Student: The target is a TetR-like C-terminal domain-containing protein from Levilactobacillus brevis. Its mostly helical site mixes aromatic and aliphatic side chains with charged ones. How does a binder cover the greasy parts without stranding a charge?

The target sequence is MALTLENWRPAVIQLLERIADNSKIFLNAYPYDDGVWRQSTNEFVAARLSILLHAMPEYRYLKEDVIETSAEFIAAGALGIINKWANDNFTASPRTVLDQITTANRLFNGILDRWKLS

The starting 90-residue minibinder is MKKEEAEEIRKEIRKVARELFRKYLKRLIKLAKKDEEALAFLSEKFFEVMLKFGKGFTVSADNLKKIKKALKKLKKVKKEIEEFLEEKEN

Predicted complex (target, then binder):
Amino acid sequence: MALTLENWRPAVIQLLERIADNSKIFLNAYPYDDGVWRQSTNEFVAARLSILLHAMPEYRYLKEDVIETSAEFIAAGALGIINKWANDNFTASPRTVLDQITTANRLFNGILDRWKLS
Amino acid sequence: MKKEEAEEIRKEIRKVARELFRKYLKRLIKLAKKDEEALAFLSEKFFEVMLKFGKGFTVSADNLKKIKKALKKLKKVKKEIEEFLEEKEN
Repeated sequence: MALTLENWRPAVIQLLERIADNSKIFLNAYPYDDGVWRQSTNEFVAARLSILLHAMPEYRYLKEDVIETSAEFIAAGALGIINKWANDNFTASPRTVLDQITTANRLFNGILDRWKLS
Repeated sequence: MKKEEAEEIRKEIRKVARELFRKYLKRLIKLAKKDEEALAFLSEKFFEVMLKFGKGFTVSADNLKKIKKALKKLKKVKKEIEEFLEEKEN
């Protein structure tokens, strides 16, 4: 499924549901990660976001490094929330986690808008 | 004895996964940025790699047969990714 602004939420919820359906595997494997799995997951999510950013008229002309760095930043934030979800034994629903990610992104953008004229 | 042998097999699972993540998945991620078939393949295989890696640590250390099977399955996914990359790069 290609990420677009219109299908962003369905794609993310589908991923979160697959994680929840396999939660025991993720809970048992997570302590044995020496950072390589986590870094690779970040790179994968950032690549999906980079593709989305390249498709958006507002951002497509930005330098590649700027797009990649921004995608990595956003991906790391989302994965931080997913990590917390895992540490809480996947108790929250996938929809709740998606709403947490969306809310955090909206709040951050609002803060940046307030700082534009500083 | 069994715990020591299980630990050696799990060490191999981590080594195979490290190579997979650092080398093969990284190449596939780069290709997926400009190839829709590669993006679809990556999306399916990335989750599968995570599950195959994780299964090696979910089964009991006393069940060496299942731990060895997890290693074999992880190596199979690695080979599938290698073959996909070779096909696309030729």

Tutor: It begins with two helices against the site, the first mixing charged and hydrophobic contacts, the second mostly hydrophobic. All structures and outcomes here are computed, with no experimental confirmation. Each trial edits the incumbent, the best design so far.

Student: Tag the prediction for I29->F + M50->F: better, worse or tie?

Tutor: Worse. In the first helix, F29 keeps target F44 but loses E43. In the second, F50 touches target F26 and W37, as methionine did. Binder K33 and L39 lose target A47 and I51, suggesting that the rigid rings disturb neighbouring packing.

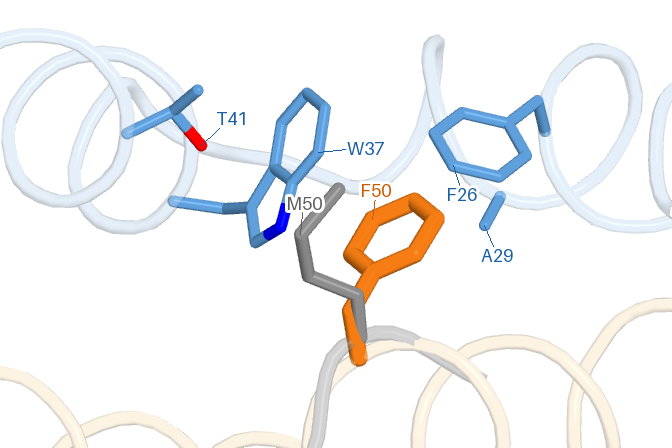
Binder M50->F beside target F26, A29, W37 and T41, with the old side chain gray, the new orange and target residues blue. Throughout, dashed lines are the polar contacts of just the one model drawn; the text goes by what most predictions agree on, which may be fewer bonds.

Student: Is my colleague right to expect weaker binding from I29->V + L51->M?

Tutor: Yes, that is the prediction. The shorter valine only grazes target E43 and F44, and binder K33 again loses A47. M51 retains leucine's partners, target N22, I25 and F26, so I suspect position 29.

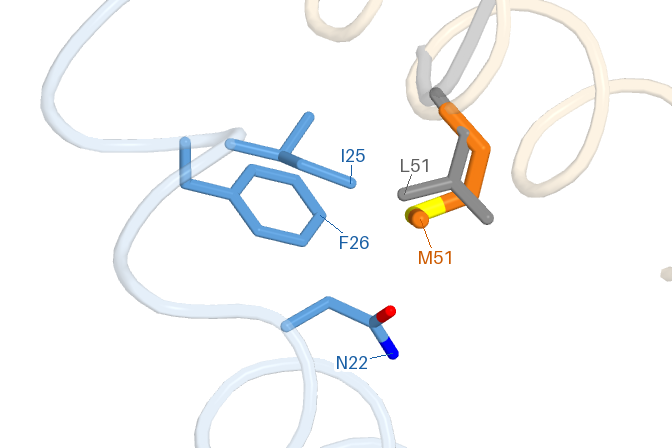
Binder L51->M beside target N22, I25 and F26.

Student: Is F47->E + F57->V predicted to bind more strongly or more weakly than the incumbent?

Tutor: Far more weakly, with no reliable binding arrangement. Binder F47 lay against target L15, R18, I19 and F26, and binder F57 against Y32. Burying a carboxylate in that largely greasy first patch is plausibly costly, though both rings go at once.

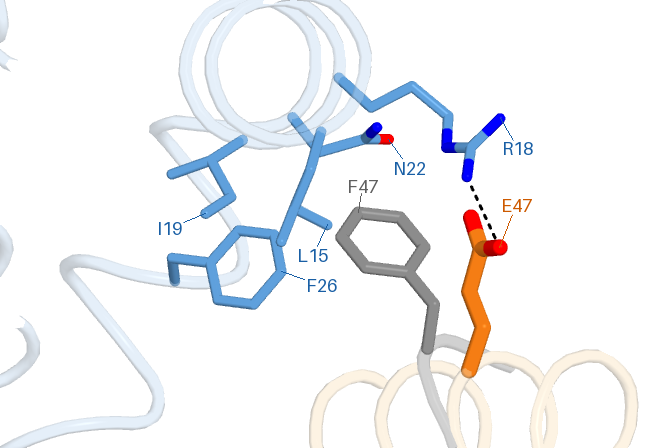
Binder F47->E beside target L15, R18, I19, N22 and F26.

Student: What's the computed verdict on L51->K + F57->Y?

Tutor: Unfavorable: weaker binding. Y57 still meets target Y32, but K51 keeps only I25, losing N22 and F26. A charged tip probably suits this spot poorly, and a new salt bridge from binder E44 to target R18 does not rescue the design.

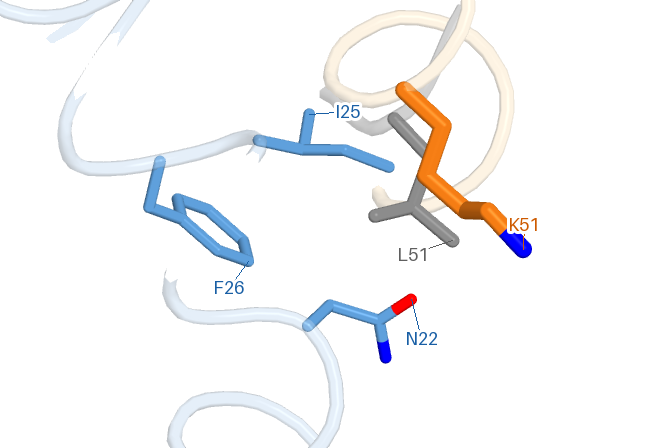
Binder L51->K beside target N22, I25 and F26.

Student: Is predicted binding impaired by R18->Y + L42->Y?

Tutor: No, it's about the same, and the incumbent stays. Binder position 18 trades its salt bridge with target D34 for hydrogen bonds to the backbone of Y32 and D34. Y42 keeps leucine's contact with target F44 and adds a backbone hydrogen bond. Binder I29 and F47 lose target F44 and F26, so gains and losses may cancel.

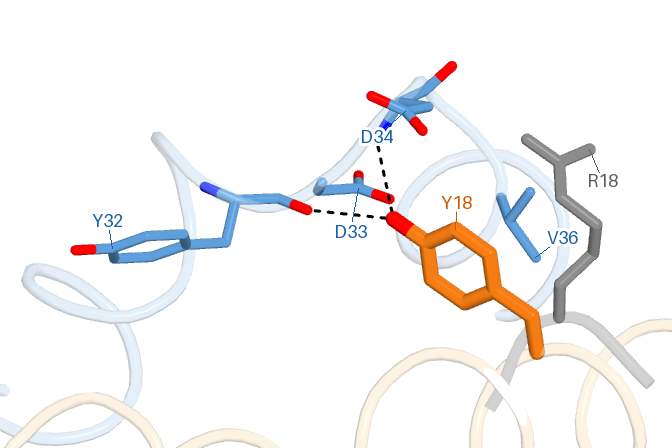
Binder R18->Y beside target Y32, D33, D34 and V36.

Student: How would you tag S43->N + M50->L?

Tutor: A predicted tie, so neither is kept. N43 preserves serine's hydrogen bond to target R48 and adds one to the backbone of target M1. L50 covers target F26 and W37 like methionine. Both apparently fill the old roles, although binder F53 loses target A29.

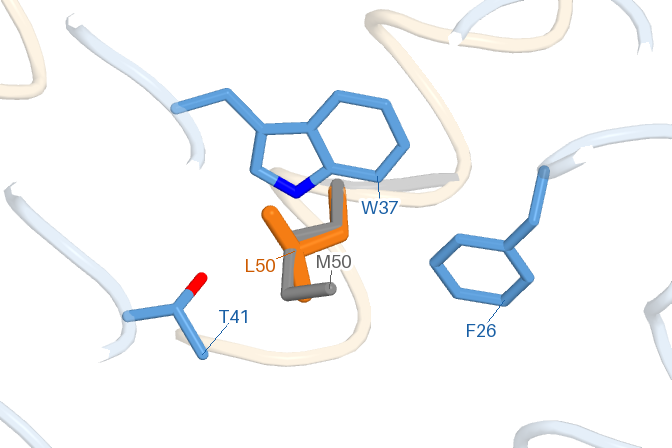
Binder M50->L beside target F26, W37 and T41.

Student: My colleague thinks I29->A + K55->F binds more poorly. Does the prediction agree?

Tutor: It does. Alanine gives up target E43 and F44 and merely brushes A47, which binder K33 loses. F55 hardly reaches target I25, like the lysine before it, so the added ring seems to offer little compensation.

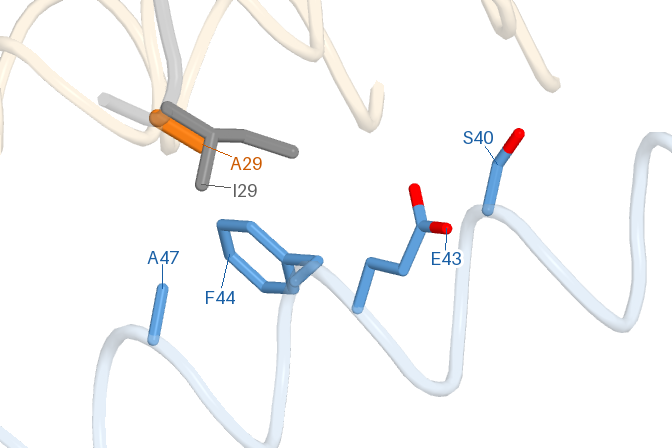
Binder I29->A beside target S40, E43, F44 and A47.

Student: Stronger or weaker in the predictions: R18->G + F21->H?

Tutor: Weaker. Glycine forfeits the salt bridge to target D34 and most contact with V36. H21 hydrogen-bonds to target S40 and reaches Q39, but leaves W37, which phenylalanine covered. Lost hydrophobic contact or glycine's helix-loosening tendency could be responsible.

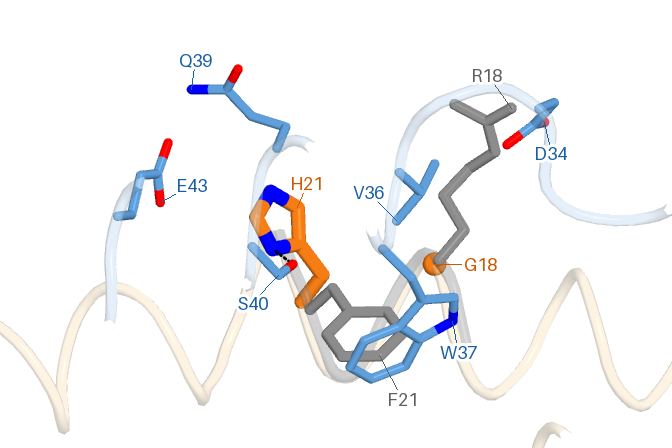
Binder F21->H and R18->G beside target D34, V36, W37, Q39, S40 and E43.

Student: And the verdict on A17->G + F21->A?

Tutor: Favorable: stronger predicted binding, and both edits enter the incumbent. A21 gives up target V36 and S40 but keeps W37, which position 17, previously out of contact, now skims. Binder L25 and V49 also gain W37. I infer that removing bulk lets the tryptophan settle between the binder's helices.

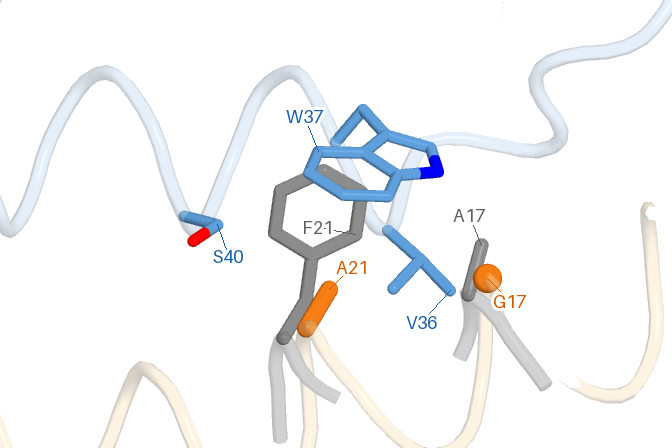
Binder F21->A and A17->G beside target V36, W37 and S40.

Student: Does F46->L + F53->V impair modelled binding?

Tutor: Yes, severely. L46 keeps target F44 and reaches W37, but abandons S40 and T41. V53 loses target A29 and W37, and binder S43 loses its hydrogen bond to R48. The smaller side chains probably cannot fill the space these rings occupied.

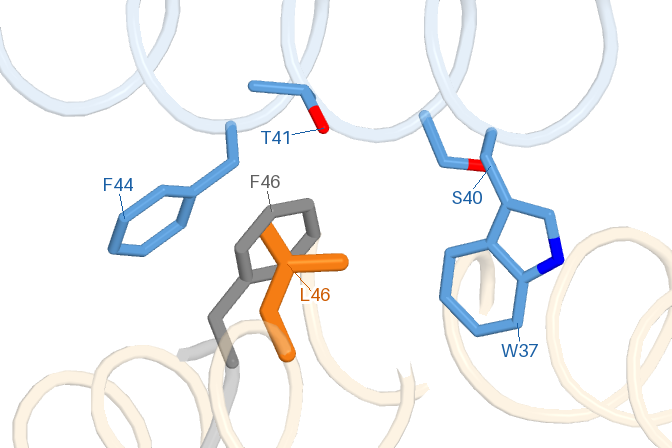
Binder F46->L beside target W37, S40, T41 and F44.

Student: Better, worse or tie for F47->N + L51->W?

Tutor: Far worse in the prediction, which finds no dependable placement. Asparagine is small and polar for the patch around target L15, I19 and F26, while tryptophan may crowd leucine's spot by N22 and I25. Both replacements of binder F47 fare badly, though neither comes alone.

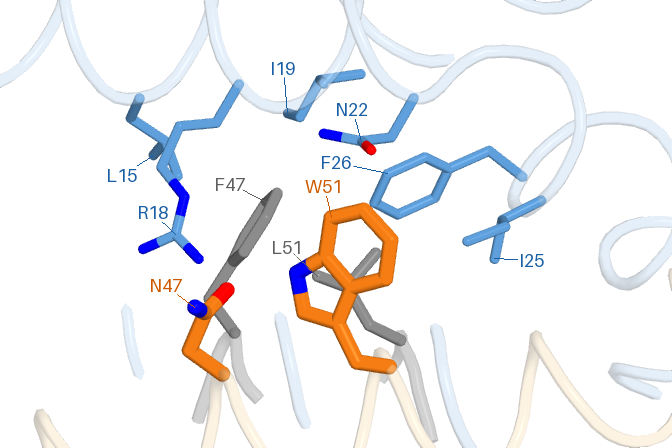
Binder L51->W and F47->N beside target L15, R18, I19, N22, I25 and F26.

Student: My colleague expects R18->N + E48->D to weaken binding. Is that so?

Tutor: No, it is predicted to bind more strongly, and both edits carry forward. N18 keeps target V36 but surrenders the salt bridge to D34, while binder position 48 has no steady contact before or after. These contacts don't explain the gain.

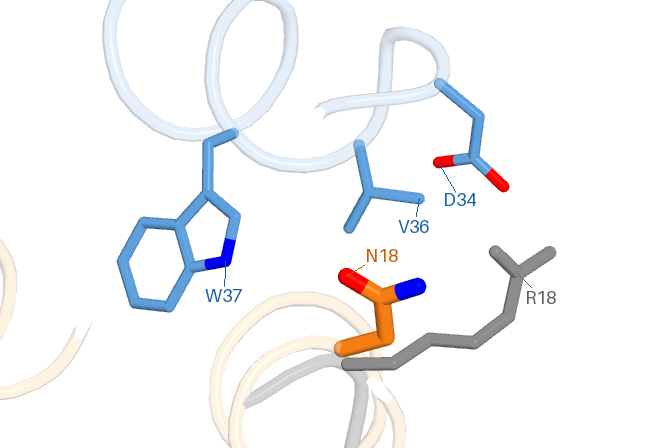
Binder R18->N beside target D34, V36 and W37.

Student: Which describes I29->L + V49->L, a stronger predicted binder or a weaker one?

Tutor: A much weaker one. L29 still touches target E43 and F44, and L49 still touches W37, but binder K33 loses A47. That hardly explains so large a drop. Perhaps isoleucine's shape matters, or the longer L49 crowds the tryptophan.

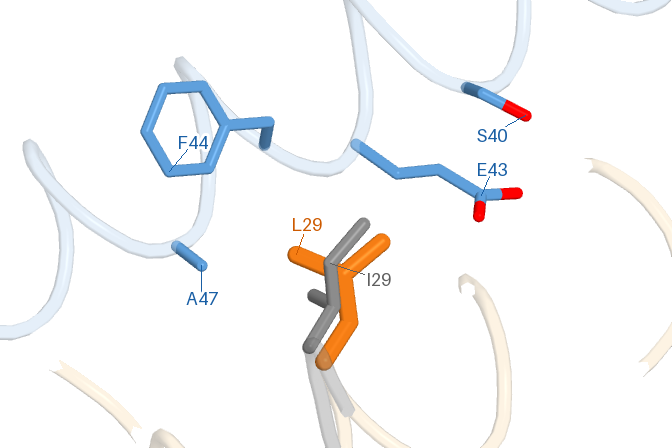
Binder I29->L beside target S40, E43, F44 and A47.

Student: What verdict does R22->W + K33->H receive?

Tutor: Unfavorable: weaker predicted binding. In this incumbent, binder R22 and K33 form salt bridges with target D34 and E68. Both vanish, although W22 keeps V36 and adds Q39, and H33 keeps A47. Long, positive side chains likely suit these acidic neighbours better.

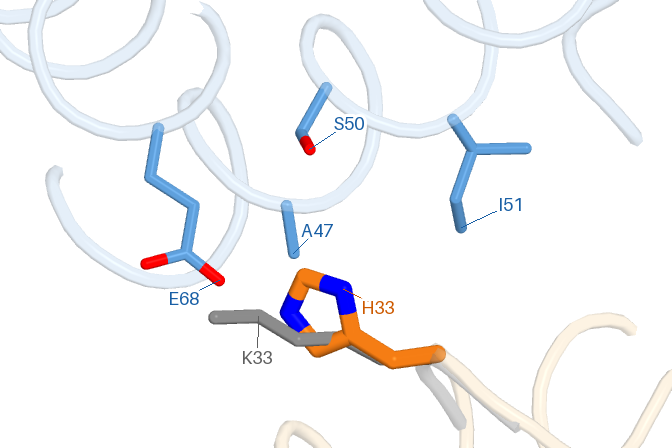
Binder K33->H beside target A47, S50, I51 and E68.

Student: Is computed binding impaired by K52->E + F57->M?

Tutor: Yes, impaired. M57 keeps target Y32 but loses A29, and binder R14 loses a salt bridge to D34, while binder D48 gains one to target R18. Position 52 makes no steady contact either way, though its charge reversal could matter indirectly. The cause is unclear.

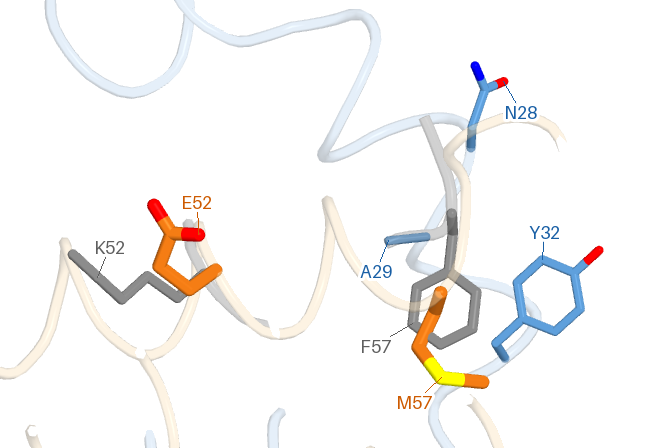
Binder F57->M and K52->E beside target N28, A29 and Y32.

Student: What tag does F57->M + T58->I get?

Tutor: Better, by prediction, and both edits are kept. M57 leaves target Y32 and only brushes A29, but I58 extends threonine's contacts with K24 and I25 to N28 and A29. Binder M50 and F53 gain target Y30, with M50 adding a backbone hydrogen bond. Since M57 also appears in the previous trial, the larger, greasier I58 is the likelier source, though it is never tried alone.

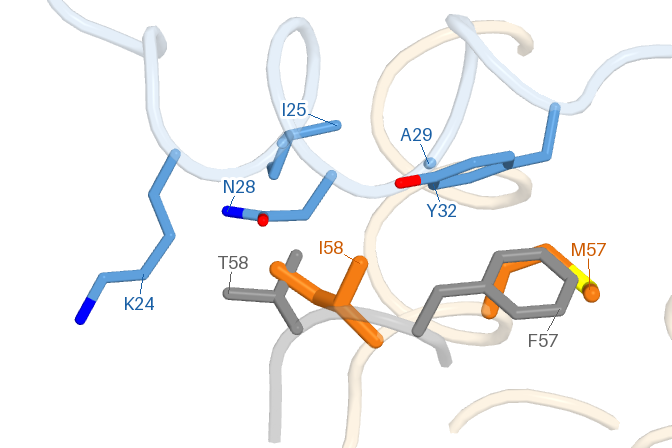
Binder T58->I and F57->M beside target K24, I25, N28, A29 and Y32.

Student: Which design comes out best overall?

Tutor: That one, combining A17->G + R18->N + F21->A + E48->D + F57->M + T58->I. It is predicted to bind far better than the start, with a confidently modelled interface in which binder N18 also hydrogen-bonds to target W37.

Its sequence is MKKEEAEEIRKEIRKVGNELARKYLKRLIKLAKKDEEALAFLSEKFFDVMLKFGKGMIVSADNLKKIKKALKKLKKVKKEIEEFLEEKEN

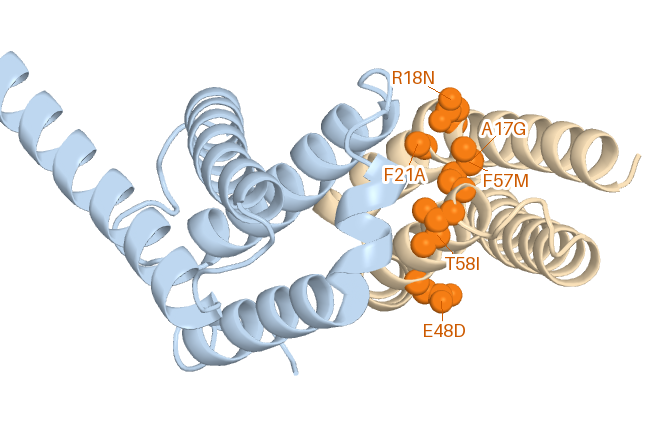
The final complex, with the target pale blue, the binder pale orange and side chains differing from the start as orange spheres.

Student: So what does this target want from a binder?

Tutor: Remembering that every edit has a partner, the predictions favor a hydrophobic second helix. That means aromatic rings at binder 46 against target S40, T41 and F44, at 47 against L15, I19 and F26, and at 53 against Y30 and W37. They favor methionine or leucine at 50, leucine at 51, isoleucine at 58, and a small hydrogen-bonding residue at 43 for target R48.

On the first helix, they favor isoleucine at 29 against target E43 and F44, positive charges at 22 and 33, and small residues at 17 and 21. These appear to leave room for binder L25 and V49 around target W37. Asparagine serves at 18 without a salt bridge. The predictions argue against polar residues at 47, charge or great bulk at 51, shrinking 46 and 53 together, and replacing I29.